Student: The target is an RNA polymerase sigma-70 subunit from Bacteroidota, possibly just one domain of it: MSEADSKIIEGCIKGKRHAQNKLYGKYAPLMLGVCLRYAKDKAEAEDILQEGFIKIFMNIKSFRSEGSFEGWMKRIIINTAITHIKQNLKYQYHTDIDEIEETHIVPEESGDDDSVVKIPRSQLMSIIQSLPEGYKMVFNLYVFEQLTHKEIAEILGVSVNTSKSQLSKARKLLSTKIAHLTGNKKIAIEG

The starting design is an 84-residue minibinder: GMTREEVKEEAKRIGRKAVKIAVKDAIEEYGDLDEPLYFLDLVQYILAIDDFIRENLPEEDADELSIEITKFMFEELKKEIKKQ

This is the structural model for those sequences.
Amino acid sequence: MSEADSKIIEGCIKGKRHAQNKLYGKYAPLMLGVCLRYAKDKAEAEDILQEGFIKIFMNIKSFRSEGSFEGWMKRIIINTAITHIKQNLKYQYHTDIDEIEETHIVPEESGDDDSVVKIPRSQLMSIIQSLPEGYKMVFNLYVFEQLTHKEIAEILGVSVNTSKSQLSKARKLLSTKIAHLTGNKKIAIEG
Amino acid sequence: GMTREEVKEEAKRIGRKAVKIAVKDAIEEYGDLDEPLYFLDLVQYILAIDDFIRENLPEEDADELSIEITKFMFEELKKEIKKQ
């Protein structure tokens, strides 16, 4: 953490508007990237980002330098995202079990792995954003935040088995959507 | 078939190579490696390695190993980014 960052943080602790604007300007692009993978679209991601930064400013006095400041902010942003989504979707991740498209997933698994096809980042982000909210929440927490199923279950208020099931369904659905865009070709890595 | 340890070591080998390819491709296409964007570069590789693990291990073992390999890949990504 640089001396310039330390001065900005001190100003934010004192509630100075100029310091808050500098902090936001520096970190908002990074934190928006995190919000985007939890949200359904950019508008929702921006709402989560604004709410998250309000909480960052309210809690910045409690930052103890026990880890990176960026990591501390990211945790607040992710918790904000989870709370926002749970409030808007009261039952999505509990009721996705009757998803018909899932029961037909992977009819074309052929084992043909020789092709390497890369999807542009924007298309991949759109596919992640399109996941049912329960699948998307578990996928983000497991893959990108590397939480255990026990931790995910506690955060989301579901059973460990539900967390495992929703992750499995999320991965299958992502793989199906990616395969559709690549003509059923998978990324292969030279052995 | 393969033992759990053999699957683990092969998944690590594939994962390490995937990270290097993903970083190289990201630099060539985007010019840098901003933290929000790097997670997207690994998603397709993580899914492919998960398929490999699931083809070779029972579901419970595969779930456990998938977390371990995903953590390994993000750690390798951080190392590879620092080399740039």

How does it sit on the target?

Tutor: All the structures and outcomes here are computed, and none comes from an experiment. The binder's second helix supplies most of the interface. Its F39, V43 and I46 cover the target's V143 and F144, Q44 hydrogen-bonds to target backbone, and D41 and D50 form salt bridges with target R121 and R171. Helix 1 meets the target loops around K118 and I189, while helix 3 rests against target Y142, F144 and Q146. This design is our reference until a variant outranks it.

Student: What happens with Y30D, Y45W, D63F and S66E in the binder?

Tutor: Y30 lies against target R121 and bonds to its backbone, and Y45 touches target I187 and I189. D63 makes a backbone hydrogen bond to target Y142, which S66 grazes. The variant is predicted to bind worse. D30 pairs with R121, W45 keeps the same partners, F63 meets target K164 and S168, and E66 brushes target R171. The lost hydrogen bonds may outweigh these gains.

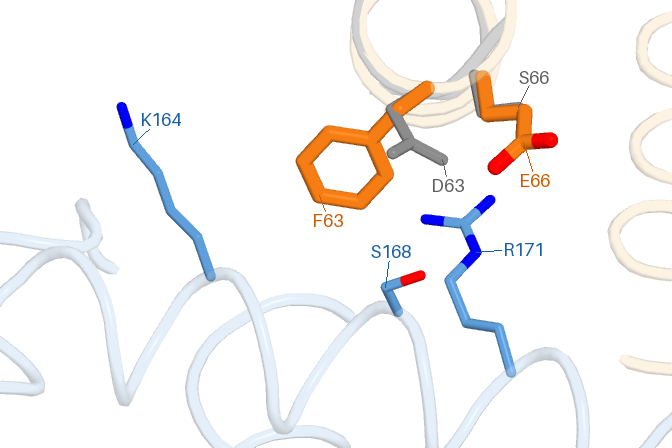
D63F and S66E near target K164, S168 and R171, with the old binder overlaid on the new pose, old side chains gray, new ones orange and target residues blue. Here and below, any dashes link polar atoms that lie close in one sampled model; only those that persist from model to model count as bonds in the text.

Student: And A18K with Q44V?

Tutor: A18 only skims target I189. Q44 bonds to the backbone of target V117 and I119 and nestles among I119, I178 and I187. Predicted binding is far worse, with no reliable placement of the binder. Valine's short side chain cannot make those hydrogen bonds, a plausible cause, though the lysine may contribute.

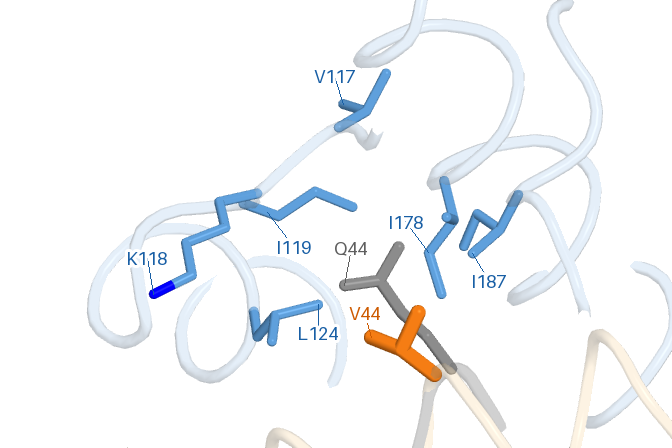
Q44V among target V117, K118, I119, L124, I178 and I187.

Student: How about E35W, D50S, D63P and F74I?

Tutor: E35 sits near the similarly charged target E70, D50 pairs with target R171, D63 bonds to target Y142, and F74 leans on target F144. This combination is predicted to bind far worse. Its pose is too uncertain to read, but serine cannot keep the salt bridge, and proline could distort helix 3.

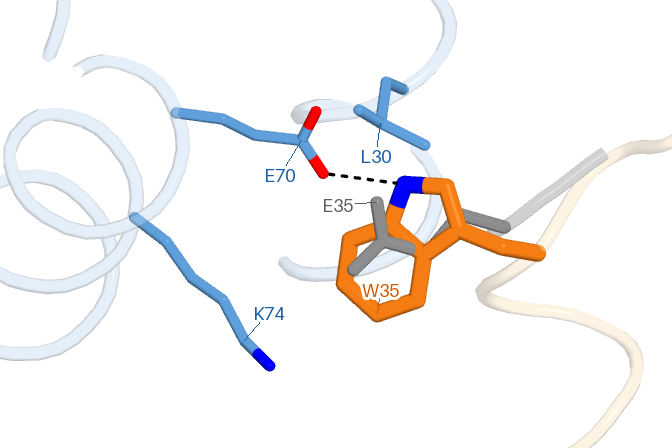
E35W beside target L30, E70 and K74.

Student: What do Y30W, F39E, D41M and D63W do?

Tutor: Y30 and D41 both hold target R121, F39 touches target R37 and F144, and D63 bonds to target Y142. The prediction is worse binding. E39 gains a salt bridge to target K74, and W63 spreads over target H149, K164, L167 and S168. However, W30 and M41 merely rest against R121, and Q44 loses some packing, which may cancel the gains.

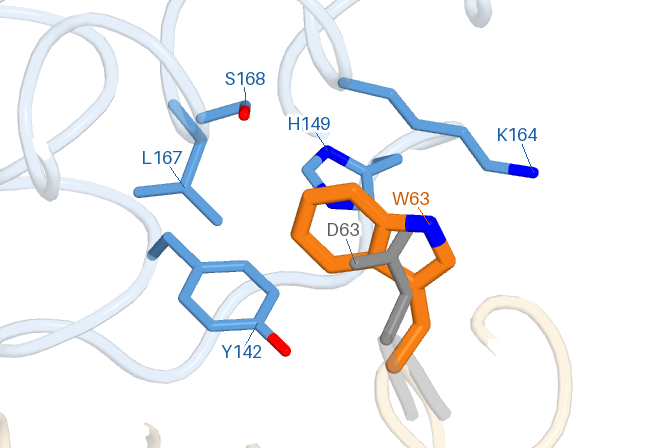
D63W with target Y142, H149, K164, L167 and S168.

Student: Suppose the changes are K17R, I46L, D50S and F74S.

Tutor: K17 touches target I189 and bonds to the backbone of E190 and G191. I46, D50 and F74 meet target V143, R171 and F144, respectively. Binding is expected to be far worse. R17 just lies against E190, L46 and S74 hardly reach the target, and S50 offers R171 a hydrogen bond in place of a salt bridge. Several modest losses probably add up.

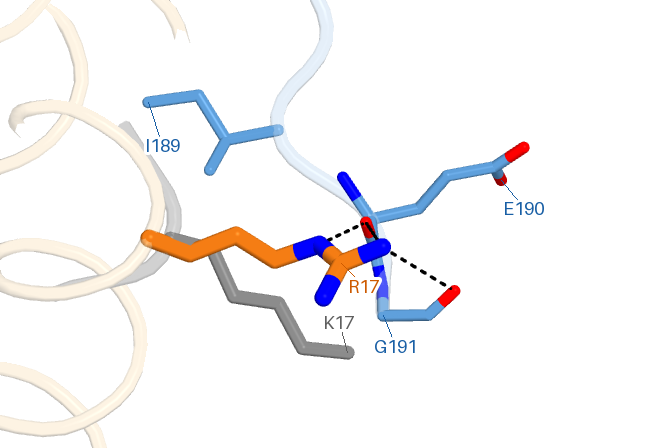
K17R near target I189, E190 and G191.

Student: What about L37E, V43F, Q44Y and D63A?

Tutor: L37 touches target R121, V43 touches target F144, Q44 holds the backbone of target V117 and I119, and D63 bonds to target Y142. The variant is predicted to bind far worse, and no dependable pose emerges. Adjacent aromatic rings might crowd the middle of the interface while sacrificing glutamine's bonds.

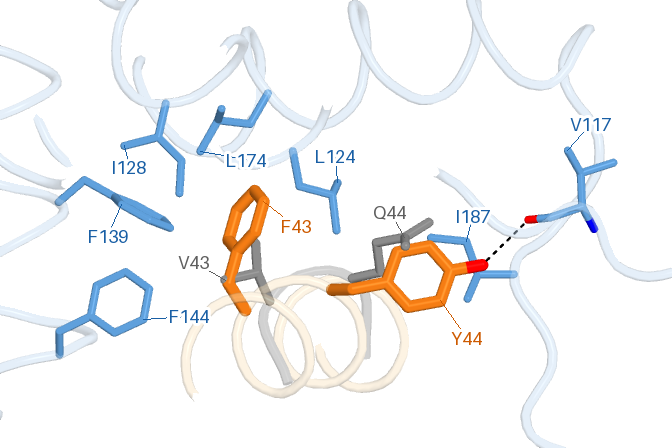
Q44Y and V43F among target V117, L124, I128, F139, F144, L174 and I187.

Student: And R13N, D25Y, D50W and S66Y?

Tutor: R13 grazes target E190 and G191, D25 touches target K118, D50 pairs with target R171, and S66 skims target Y142. Predicted binding is about the same, so the reference stays. N13 has no lasting contact, Y25 keeps K118, and Y66 settles against Y142. W50 covers target Y142, V143, L167 and R171, suggesting that broad packing can make up for the salt bridge.

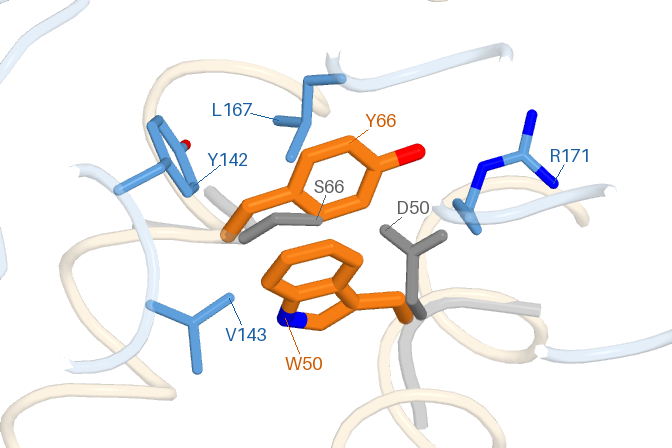
D50W and S66Y with target Y142, V143, L167 and R171.

Student: How does V43M with Q44Y fare?

Tutor: V43 rests on target F144, beside Q44 and its bonds to target V117 and I119. The pair is predicted to bind worse. M43 now also reaches target L124, I128 and F139, while Y44 touches target I178 and I187 without making the backbone bonds. Extra hydrophobic contact apparently fails to replace them.

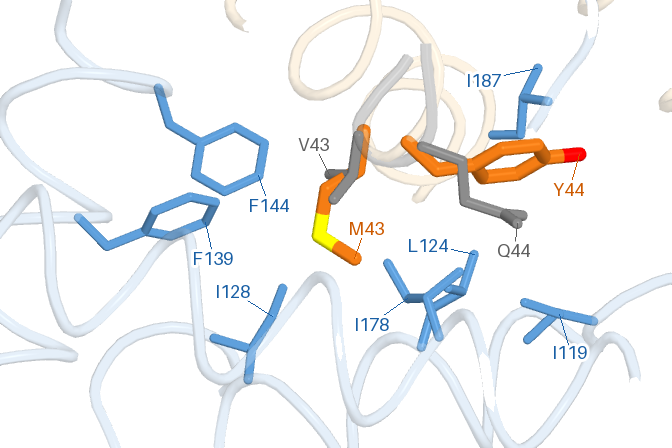
Q44Y and V43M among target I119, L124, I128, F139, F144, I178 and I187.

Student: What of F39K with L40V?

Tutor: F39 lies against target R37 and F144, and L40 against target R121 and M125. This variant is predicted to bind better and becomes the reference. K39 keeps F144, while V40 meets target R37, L124 and M125. Binder P36 and V43 gain target V34 and F139, so less bulk may let helix 2 seat more closely. K39 also approaches the positive target K74, so charge matching is an unlikely explanation, and neither change can be credited alone.

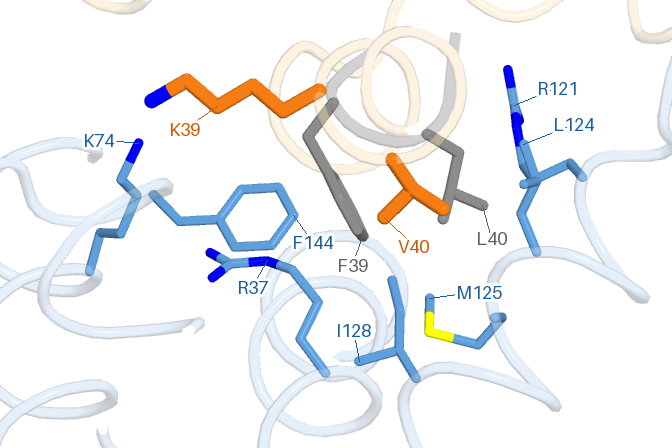
L40V and F39K with target R37, K74, R121, L124, M125, I128 and F144.

Student: On that reference, what do K17R, E35L, Y38L and D41S give?

Tutor: K17 now touches target E190, E35 brushes target K74, and Y38 grazes target R121, with which D41 forms a salt bridge. Better binding is predicted, and all four changes enter the reference. R17 stays on E190, neither leucine has a persistent target contact, and S41 only skims target R121 and L124. These contacts do not explain the gain.

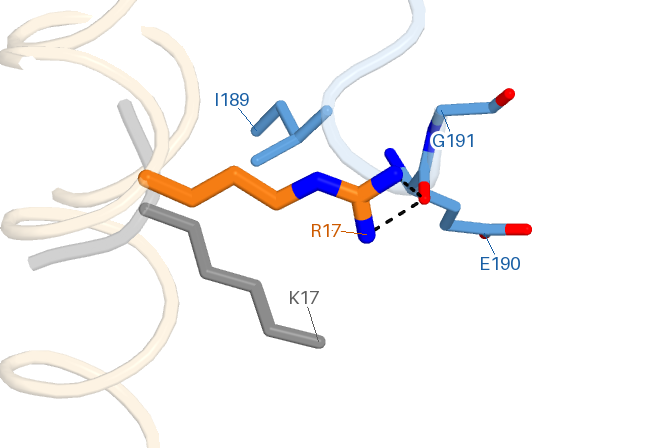
K17R beside target I189, E190 and G191.

Student: How about Q44F, I46E, L47I and S66Q?

Tutor: Here Q44 lies against target L124 and I187, I46 against target V143, and L47 against target R171 and L174, while S66 brushes R171. The result is far worse predicted binding, without a trustworthy pose. A charge beside the nonpolar V143 could be costly, as could a bulky ring at position 44.

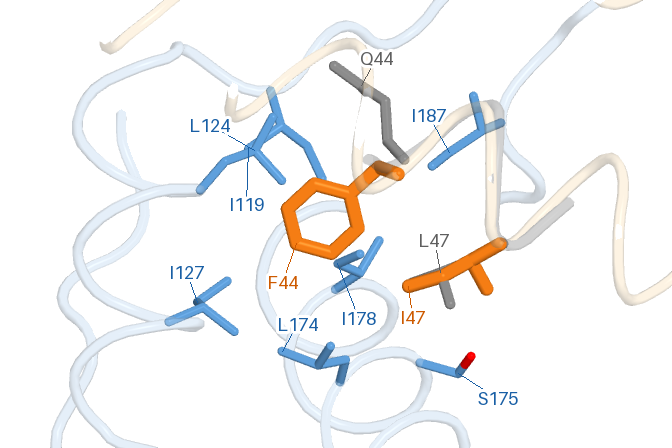
Q44F and L47I, overlaid on the reference pose, with target I119, L124, I127, L174, S175, I178 and I187.

Student: And F74Y alone?

Tutor: The binder's F74 touches target F144 and Q146. Predicted binding is essentially unchanged, and the change is not kept. Tyrosine retains both contacts and adds a hydrogen bond to the backbone of target V143. That bond may only repay the cost of taking the hydroxyl out of water.

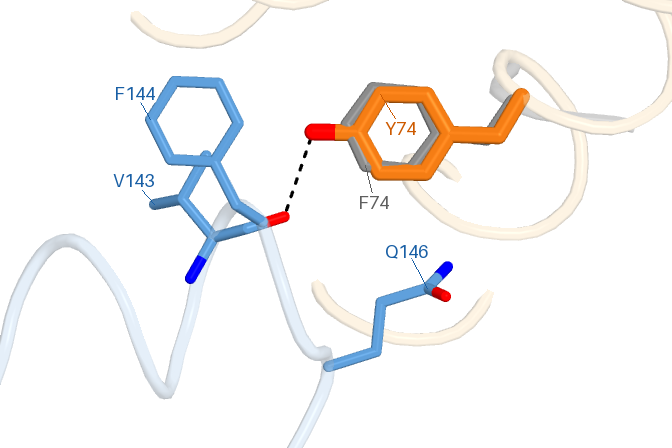
F74Y near target V143, F144 and Q146.

Student: What about F74S?

Tutor: This removes the ring that meets target F144 and Q146. The variant is predicted to bind about as well as the reference, which stays. S74 has no stable contact, while binder S66 settles on target Y142. The ring seems dispensable here, so F74S may not have driven the earlier loss that included it, although the reference was different.

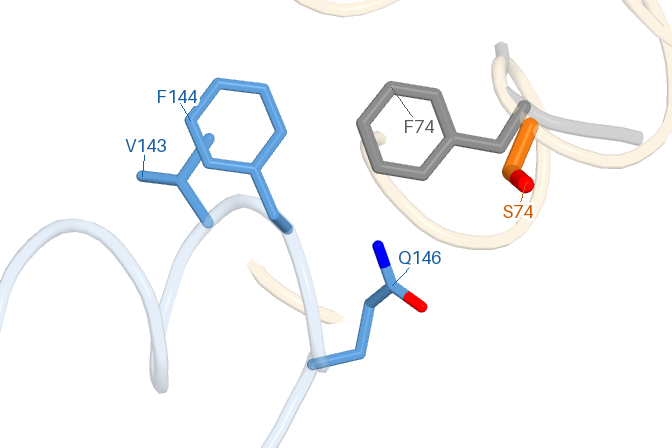
F74S near target V143, F144 and Q146.

Student: What follows from I14K, I46Y, L47F and F74L?

Tutor: I14 touches target I189, I46 target V143, L47 target R171 and L174, and F74 target F144 and Q146. This set is predicted to bind far worse. K14 keeps I189, L74 keeps Q146, and F47 adds target F139, S175 and I178. Yet Y46 makes only glancing contact, V43 loses F139, and D50 loses its packing against R171. The larger rings may displace their neighbours.

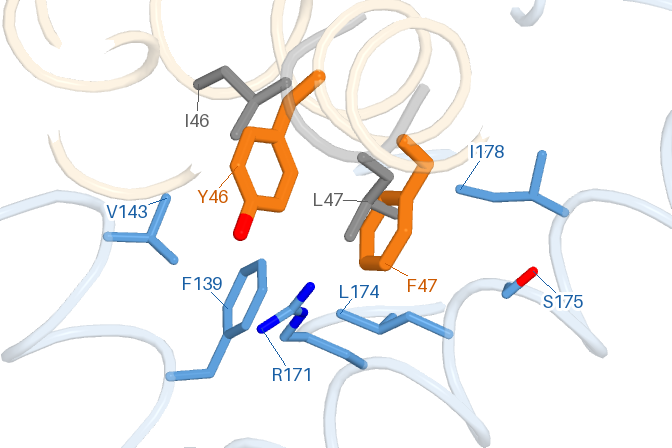
L47F and I46Y among target F139, V143, R171, L174, S175 and I178.

Student: And D34N?

Tutor: D34, in the loop before helix 2, just grazes target L30. The variant is predicted to bind better, making it the new reference. N34 rests against L30 and hydrogen-bonds to the backbone of target P29. Binder R17, L37 and Q44 also gain contact with target G191, G33 and I119. The likely reason is that asparagine can donate a hydrogen bond to a backbone carbonyl, which charged aspartate cannot.

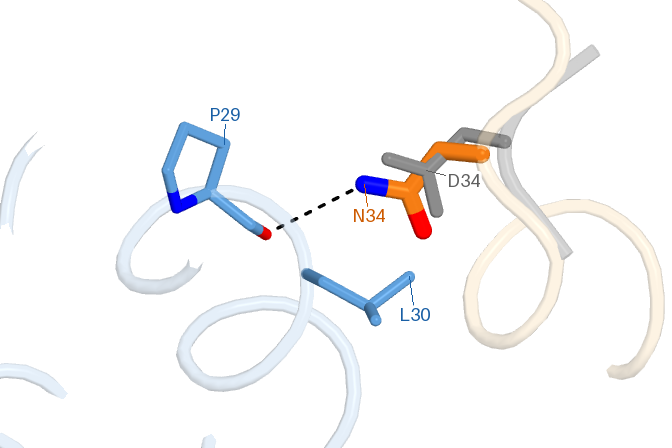
D34N beside target P29 and L30.

Student: What happens with L37I, K39R, I46V and D63K?

Tutor: L37 touches target G33 and R121, and K39 lies on target F144 near K74. I46 and D63 now only brush target V143 and Y142. Binding comes out far worse in the prediction, with no clear pose to explain it. Isoleucine and valine branch close to the backbone and might fit helix 2 poorly at these sites, but that is speculation.

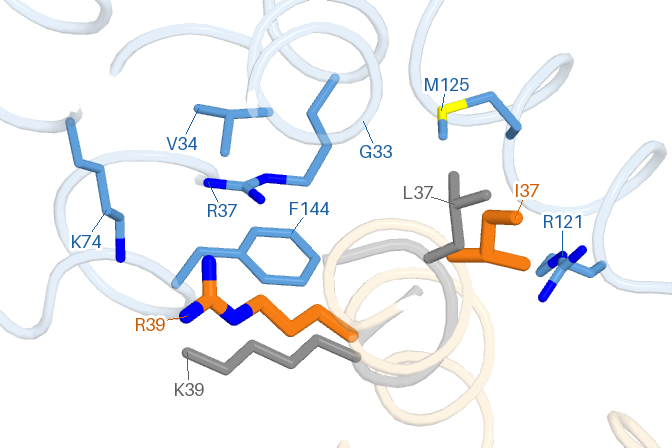
K39R and L37I, overlaid on the reference pose, with target G33, V34, R37, K74, R121, M125 and F144.

Student: How about V40D with D63I?

Tutor: V40 sits among target R37, L124, M125 and F144, while D63 skims target Y142. The pair is predicted to bind far worse. D40 keeps only R37 and M125, I63 remains marginal, and Q44 loses its bond to target I119. Placing a carboxylate in a largely hydrophobic patch is the likelier cause.

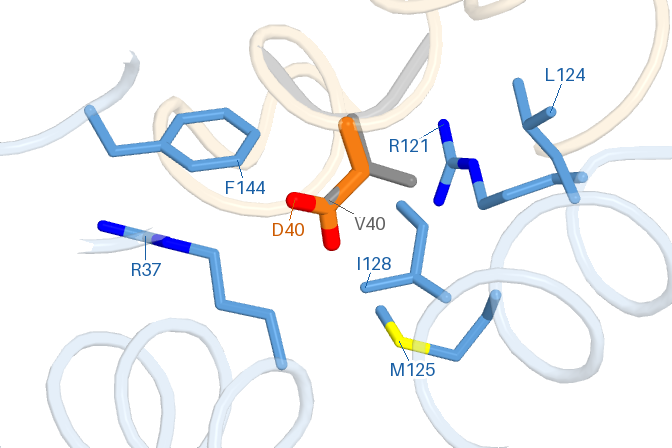
V40D among target R37, R121, L124, M125, I128 and F144.

Student: Which design ranks highest overall?

Tutor: The one carrying K17R, D34N, E35L, Y38L, F39K, L40V and D41S. It is predicted to bind far better than the start, with a confidently modelled interface. Its sequence is: GMTREEVKEEAKRIGRRAVKIAVKDAIEEYGDLNLPLLKVSLVQYILAIDDFIRENLPEEDADELSIEITKFMFEELKKEIKKQ

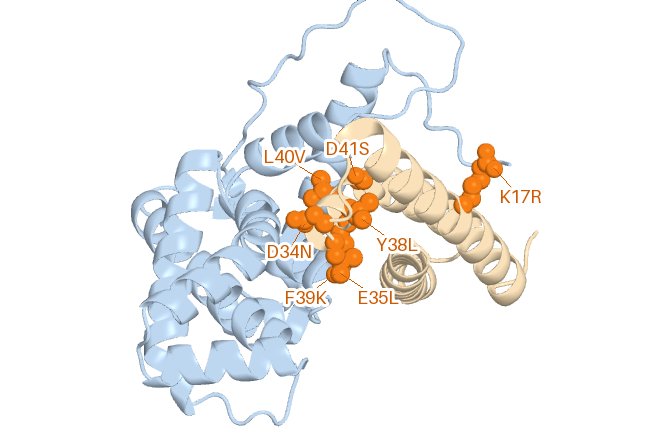
The whole final complex, with the target pale blue, the binder pale orange and side chains that differ from the start as orange spheres.

Student: So what does this target want from a binder?

Tutor: The predictions favor a closely fitting helix 2 with modest hydrophobic side chains. P36 and L37 lie by target G33, V40 against target L124 and M125, V43 against target F139 and F144, and L47 against target R171 and L174. Lysine suits position 39, at least alongside V40.

They also favor amides that bond to target backbone, with N34 reaching P29 and Q44 reaching I119. The evidence for N34 is cleaner, since it changes alone. Position 50 appears to need either a salt bridge to target R171 or broad aromatic packing around it. By contrast, binder position 74 tolerates tyrosine or serine, and the salt bridge from position 41 is not required.

They argue against negative charge at binder positions 40 and 46, aromatic rings at 43, 44, 46 and 47, and serine at 50. Every variant replacing L37 or D63 also has worse predicted binding. These warnings all come from combined changes, so individual blame is uncertain. Above all, the predictions favor preserving the fit of helix 2 and its hydrogen bonds to target backbone over simply adding contacts.